# Changing a minibinder against a Dictyostelia LRAT domain-containing protein

Target, the LRAT domain-containing protein: MGSSSSSSRGGTGSPLVFQNIRIEDREKDVRIVYVWVGLRSLISWWGANHWSVILKLSNGQYVCQQKNTNHYVACKVENSLGDAARQTWGEEGRKVRLSCYGECDVSWSTFHSNFREHSRYSYITDDCQNYARKLVDYLTGNFVGMFPIEDGPEFW

Starting minibinder: MENVIKVLIETQGKTRKQAVKPAKFVVDFAKKNGIDIDLDKVTNVIPRIDKNGNPAPSLFRDGKEIYKPQ

Predicted complex (target, then binder):
Amino acid sequence: MGSSSSSSRGGTGSPLVFQNIRIEDREKDVRIVYVWVGLRSLISWWGANHWSVILKLSNGQYVCQQKNTNHYVACKVENSLGDAARQTWGEEGRKVRLSCYGECDVSWSTFHSNFREHSRYSYITDDCQNYARKLVDYLTGNFVGMFPIEDGPEFW
Amino acid sequence: MENVIKVLIETQGKTRKQAVKPAKFVVDFAKKNGIDIDLDKVTNVIPRIDKNGNPAPSLFRDGKEIYKPQ
Repeated sequence: MGSSSSSSRGGTGSPLVFQNIRIEDREKDVRIVYVWVGLRSLISWWGANHWSVILKLSNGQYVCQQKNTNHYVACKVENSLGDAARQTWGEEGRKVRLSCYGECDVSWSTFHSNFREHSRYSYITDDCQNYARKLVDYLTGNFVGMFPIEDGPEFW
Repeated sequence: MENVIKVLIETQGKTRKQAVKPAKFVVDFAKKNGIDIDLDKVTNVIPRIDKNGNPAPSLFRDGKEIYKPQ
């Protein structure tokens, strides 16, 4: 589930927002420069979490990139880390905790082209966790384990 | 229900105490929805949110998804 707004609708959460990079920056070589994984409770009594990928861009904007179990991919650009983190889907009223995955230097436009849509070749099938693992590996070469260490900030 | 508990411990890192409620949910869900799957043969369970926003399990046998919630 997404945020507290209309995102609770099944299979068709928040719209995909590829084009929210500031207009004056869309023709520039904007880089992804830092990566986190966001974690928010999805089904608290089960202990199930949703995972998102939070990106810092070289132009000062931030991105929340995530996939749900219905193969819906959402990309939301925000102007602060906290606002991007809060786009992580999950139970309403639950905090988002970030896990740090480090610095990188990857073209936003190249990354976005590769990961903006569900691929029917689906090596990132069925869950937000595998999607996050693939993204982090592509961006930084780091492995996201079964239980990411929540060593970053949290946001309510 | 014992196999589902074992699967949850092994695949989700749960203690037995933590696995009891989700395992019971899976058993009750299968019964309620007329799912004719031998839960003793299930090898993975993935918690999902169905089209109506409700928790529901996907069930796997030997790496293959044999039940997916709608």

All structures and effects here were computed, and none came from a binding measurement.

## 1. G53I+P57I

G53I+P57I was predicted to impair binding severely. In the binder's second strand, Gly53 had made no lasting contact and Pro57 had only grazed the target's Trp46. The mutant could not be placed reliably. Those sparse contacts do not explain this, though glycine and proline may both have shaped the backbone.

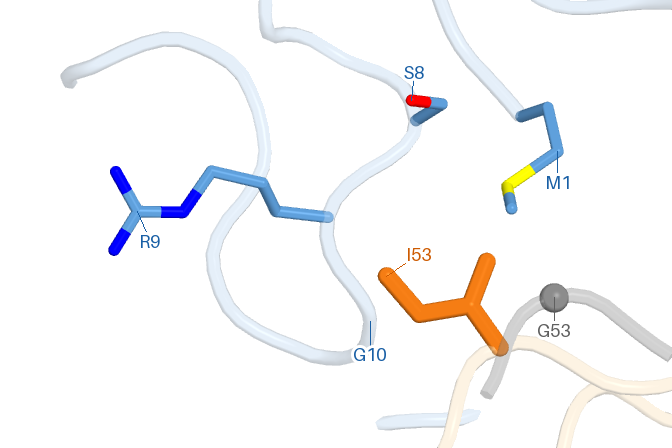
G53I overlaid on the earlier pose near target Met1, Ser8, Arg9 and Gly10, with the old side chain gray, the new one orange and target residues blue. Dashes in these pictures mark polar contacts in a single prediction; the text goes by what most predictions agree on, which may be fewer bonds.

## 2. P55Q+E65K

P55Q+E65K was expected to be a much weaker binder than the template, still the starting design. Pro55, in strand 2, had rested against target Ile43 and Trp45, while Glu65, in strand 3, had no steady partner. No credible pose emerged, perhaps because polar glutamine suited that greasy patch poorly.

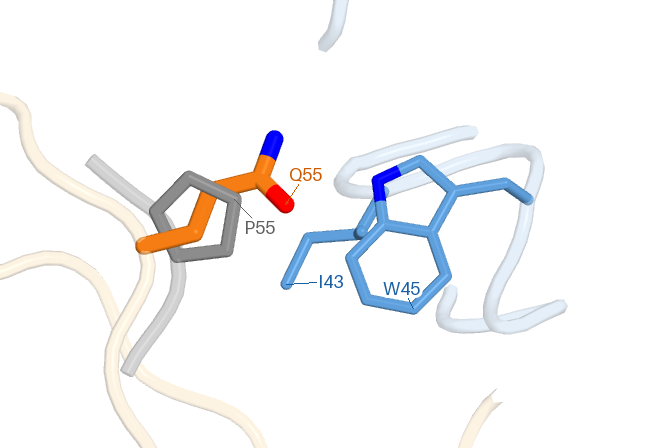
P55Q overlaid on the earlier pose beside target Ile43 and Trp45.

## 3. P22A+F25Y

A large loss of affinity was expected for P22A+F25Y. From helix 2, Pro22 had touched target Trp46, and Phe25 both Trp45 and Trp46. The mutant's placement was uncertain. Alanine offered less surface and tyrosine brought a hydroxyl to a nonpolar contact, so either could have been responsible.

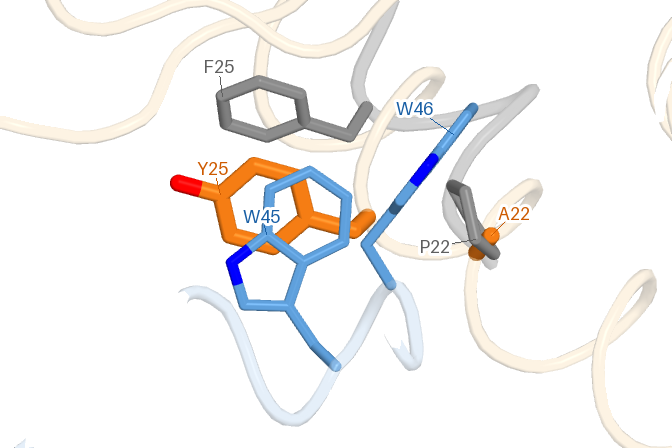
P22A and F25Y with target Trp45 and Trp46.

## 4. T43S+I49E

T43S+I49E was predicted to be harmful. In strand 1, position 43 stayed clear of the target, but Glu49 kept only Ile43 from Ile49's contacts with target Met1, Leu42 and Ile43. A charge probably fitted badly there. The binder also shifted, so that Leu8, Gln12 and Val45 left target Trp46 while Val26 and the Arg48 backbone reached it.

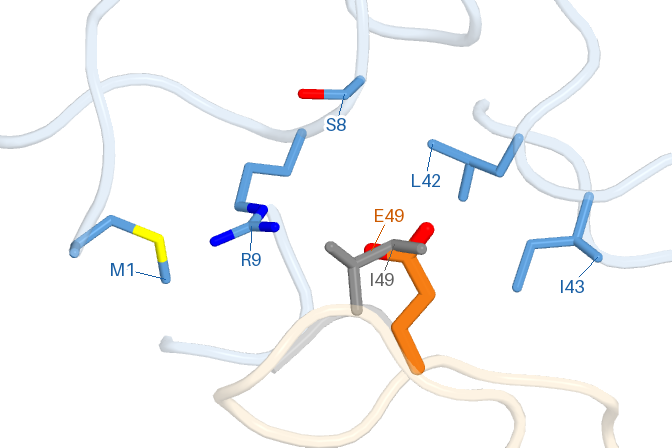
I49E with target Met1, Leu42 and Ile43.

## 5. I46S+K68R

I46S+K68R was predicted to be harmless but no help, so the template stayed. Neither isoleucine nor serine at binder position 46, in strand 1, engaged the target steadily. Loop residue Lys68 had brushed target Thr69 and His71, and Arg68 hydrogen-bonded to the Thr69 backbone without evident net benefit.

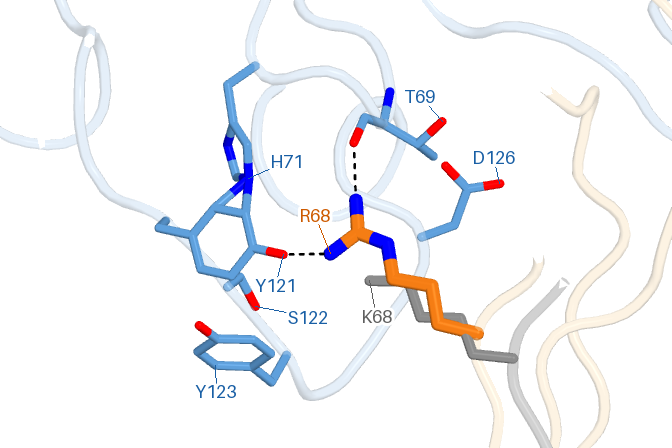
K68R near target Thr69, His71, Tyr123 and Asp126.

## 6. P47G+R48Q

P47G+R48Q was expected to leave affinity about the same and was not kept. The binder sat differently, and in strand 1, Gly47 only skimmed target Trp46 and Ala48, where proline had packed. Gln48 traded arginine's contact with target Thr69 for hydrogen bonds to Tyr123 and Thr125, and its backbone bonded to Trp46. Gains and losses may have cancelled.

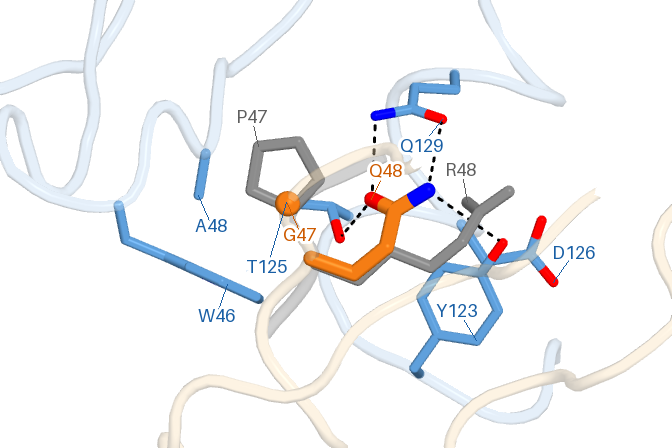
R48Q and P47G near target Trp46, Ala48, Tyr123 and Thr125, with the old binder overlaid on the new pose.

## 7. I49L+E65K

I49L+E65K was predicted to impair binding. Leu49 still met target Leu42 and Ile43 but exchanged Met1 for Trp89, and Lys65 made glancing contact with target His71 and Tyr123. The contacts gave no clear cause, although leucine generally favors strands less than β-branched isoleucine does.

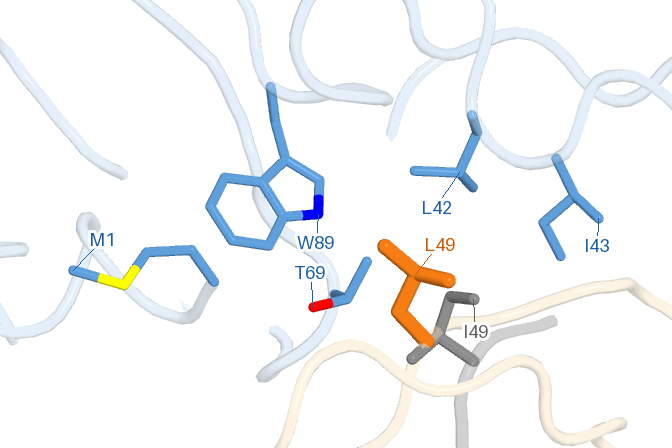
I49L with target Met1, Leu42, Ile43 and Trp89.

## 8. I46D+I49F

I46D+I49F was expected to reduce affinity, and it gave no dependable pose. Phenylalanine may have been too bulky for Ile49's place against target Leu42 and Ile43. Binder Ile46 had lacked a steady contact, but aspartate, a poor strand former, could also have contributed.

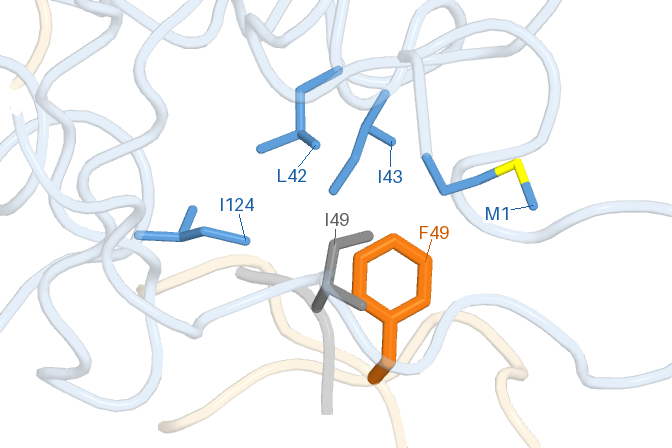
I49F with target Met1, Leu42, Ile43 and Ile124.

## 9. V45P+K68A

A weaker binder was expected from V45P+K68A. The pose changed, Pro45 lost valine's contact with target Trp46, and Ala68 just reached target Thr125 instead of Thr69 and His71. Proline lacks a backbone NH and may have disturbed strand 1.

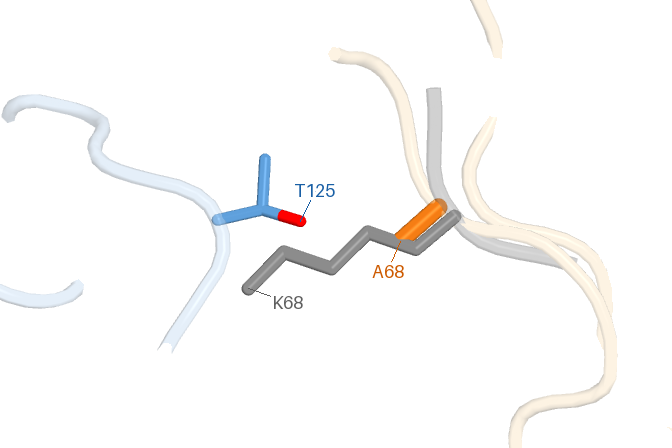
K68A near target Thr125, with the old binder overlaid on the new pose.

## 10. P47A+K68R

P47A+K68R was predicted to improve binding and became the template. The binder took a different pose, with Ala47 preserving proline's contacts to target Trp46 and Ala48. Where lysine had made only light contact, Arg68 lay against target Tyr123 and formed a salt bridge with Asp126. K68R had brought no net gain alongside I46S, so alanine may have let strand 1 settle where arginine could be useful.

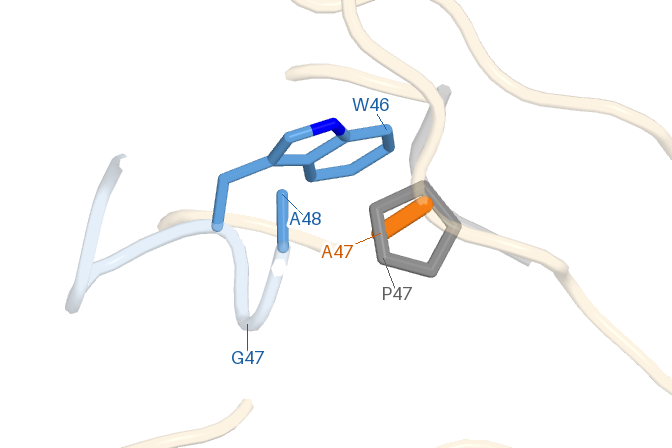
P47A near target Trp46, Gly47 and Ala48, with the old binder overlaid on the new pose.

## 11. N44I+P57Y

N44I+P57Y was predicted to be very harmful, and no trustworthy pose was found. In the new template, Asn44 of strand 1 had lightly touched target Met146, and Pro57 had leaned on target Trp46. As in mutant 1, replacing Pro57 may have cost a compact contact or a backbone constraint, though it was never changed alone.

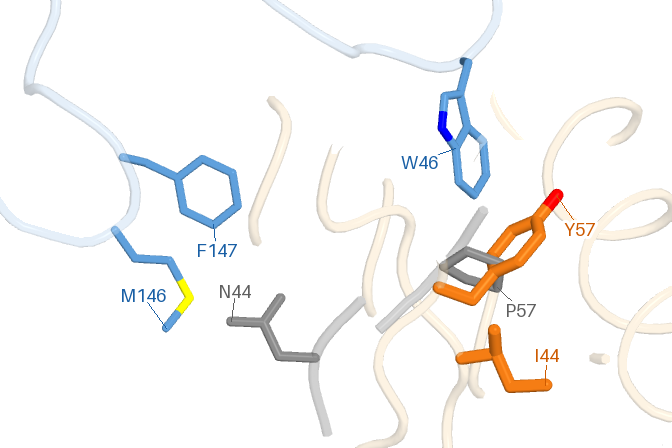
P57Y and N44I overlaid on the earlier pose near target Trp46, Met146 and Phe147.

## 12. K14L+A47P

K14L+A47P was expected to reduce affinity sharply. Loop residue Lys14 had skirted target Ser44 through Gly47, whereas leucine found no regular partner. The restored Pro47 touched target Trp46 but not Ala48. Binder Pro22 also lost target Trp45, and the Arg68 salt bridge to Asp126 disappeared, suggesting that proline at 47 fitted this pose poorly.

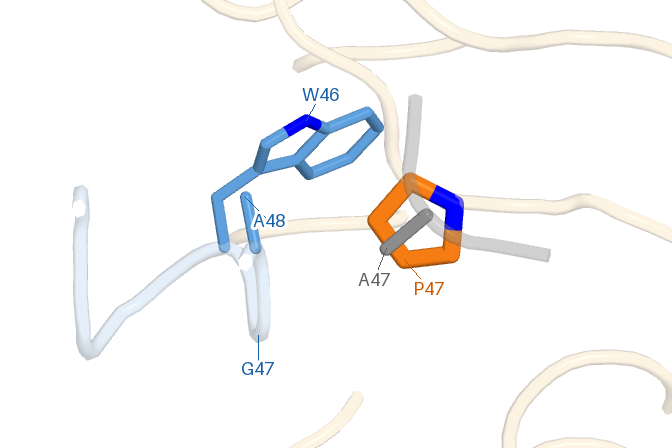
A47P with target Trp46, Gly47 and Ala48.

## 13. I46V+A47G

I46V+A47G was expected to be a far weaker binder, and it could not be positioned with confidence. Binder Ile46 had by now been contacting target Met146, and Ala47 target Trp46 and Ala48. Each change removed a carbon, plausibly loosening the fit. Gly47 had been tolerated in mutant 6, but with a different partner change and template.

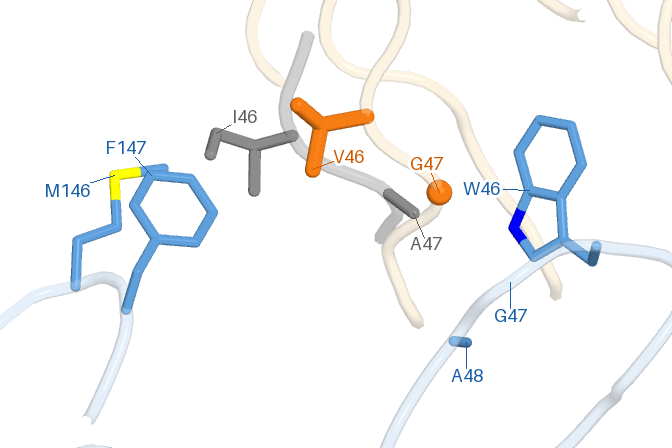
A47G and I46V with target Trp46, Ala48, Met146 and Phe147.

## 14. P22M+P69Y

P22M+P69Y was predicted to be helpful and was carried forward. Met22 touched only target Trp46, where proline had also reached Trp45. In the terminal loop, Tyr69 kept its backbone hydrogen bond to target Tyr123 but lost proline's packing there. Elsewhere, binder Gln18 gained a hydrogen bond to the target's Ser44 backbone, and Asp50 came against Tyr123. The benefit may have been indirect, perhaps from methionine suiting helix 2 better.

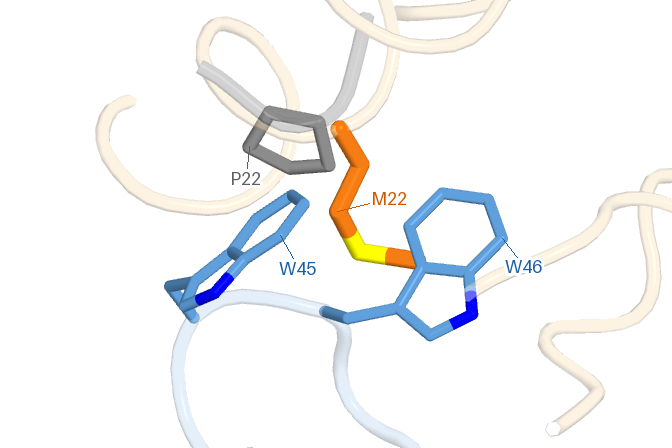
P22M beside target Trp45 and Trp46.

## 15. K14R+I49V

Enhanced affinity was expected for K14R+I49V, which became the next template. Lys14 had scarcely reached target Gly47, while Arg14 lay against it and hydrogen-bonded to its backbone. Val49 gave up target Ala48 but kept isoleucine's contacts with Leu42, Ile43 and Thr125, and its backbone hydrogen bonds to Ile124 and Thr125. Arginine's new bond was a plausible source of the gain, with valine preserving a β-branched, nonpolar fit.

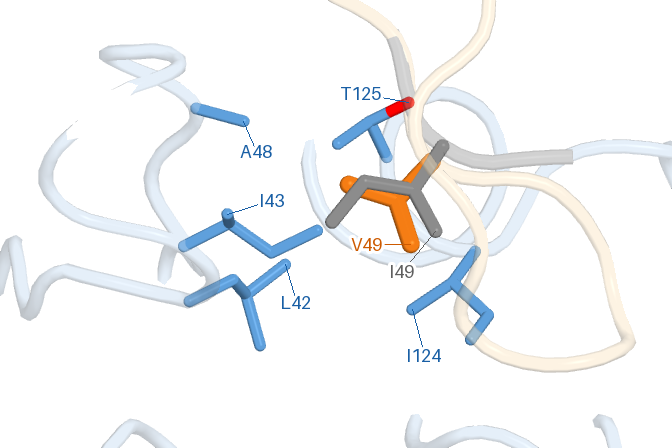
I49V with target Leu42, Ile43, Ala48, Ile124 and Thr125.

## 16. R48Y+K51Y

R48Y+K51Y was predicted to impair binding greatly. Tyr48 still touched target Tyr123 and Asp126 but could not replace arginine's salt bridge. In the next loop, Tyr51 lost lysine's backbone pairing with target Ser122, though it hydrogen-bonded to His71, Asp127 and the Tyr123 backbone. Binder Ala47 and Asp50 also let go of target Ala48 and Tyr123, respectively. The new contacts apparently could not offset these losses.

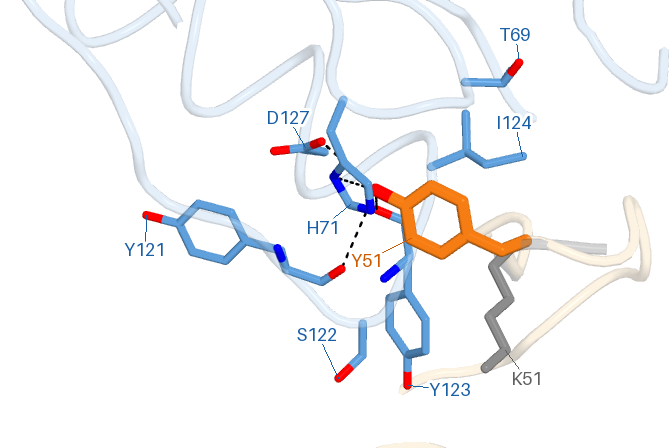
K51Y with target His71, Ser122, Tyr123, Ile124 and Asp127.

## 17. A47T+R48H

For A47T+R48H, a much weaker binder was expected. Thr47 gained a hydrogen bond to the target's Gly47 backbone but lost Ala48. His48 retained only the backbone bond to target Trp46, giving up Tyr123 and the Asp126 salt bridge, probably because histidine is shorter and mostly neutral. Binder Lys21 gained target Trp45, but Arg14 and Gln18 lost their hydrogen bonds to the target backbone.

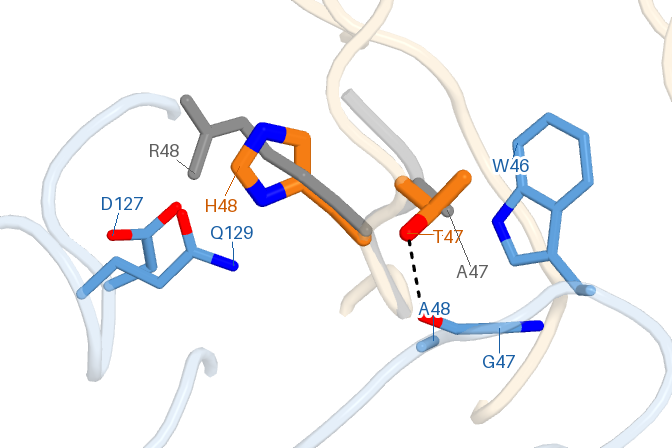
R48H and A47T near target Trp46, Gly47 and Ala48, with the old binder overlaid on the new pose.

## What this target wants from a binder

The best design was mutant 15, carrying K14R+P22M+P47A+I49V+K68R+P69Y. Its interface was modelled confidently, and it was expected to be a much stronger binder than the start.

Final sequence: MENVIKVLIETQGRTRKQAVKMAKFVVDFAKKNGIDIDLDKVTNVIARVDKNGNPAPSLFRDGKEIYRYQ

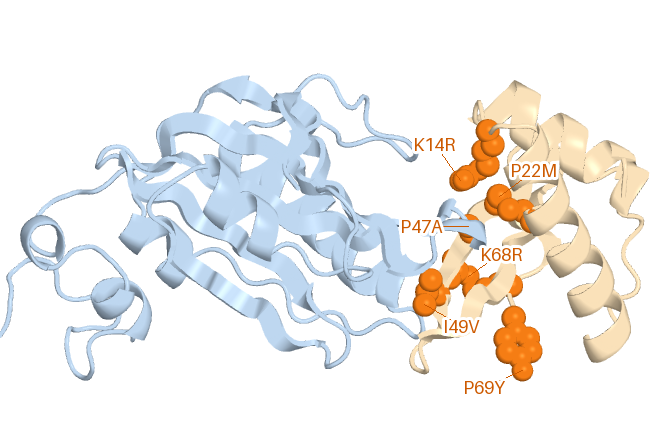
The final complex, with the target pale blue, the binder pale orange and side chains that differ from the start as orange spheres.

The predictions favored a nonpolar surround for target Trp46, supplied by binder Met22, Phe25, Val26, Ala47, Pro55 and Pro57, with Phe25 and Pro55 also covering Trp45. Binder Ile46 met target Met146 and Phe147. At position 49, valine or isoleucine appeared to suit target Leu42 and Ile43 best.

The favored polar contacts came from binder Arg48 and Arg68, both lying against target Tyr123 and pairing with Asp126. Backbone hydrogen bonds from binder positions 49, 51 and 69 held target Ser122 through Thr125, while Arg14 and Gln18 bonded to the target backbone at Gly47 and Ser44.

Because every change came in a pair, individual preferences remain inferences. The predictions argued against replacing Pro55 or Pro57, and against glutamate, leucine or phenylalanine at 49. Once the binder had settled into its later pose, they also disfavored proline, glycine or threonine at 47, and tyrosine or histidine in place of Arg48.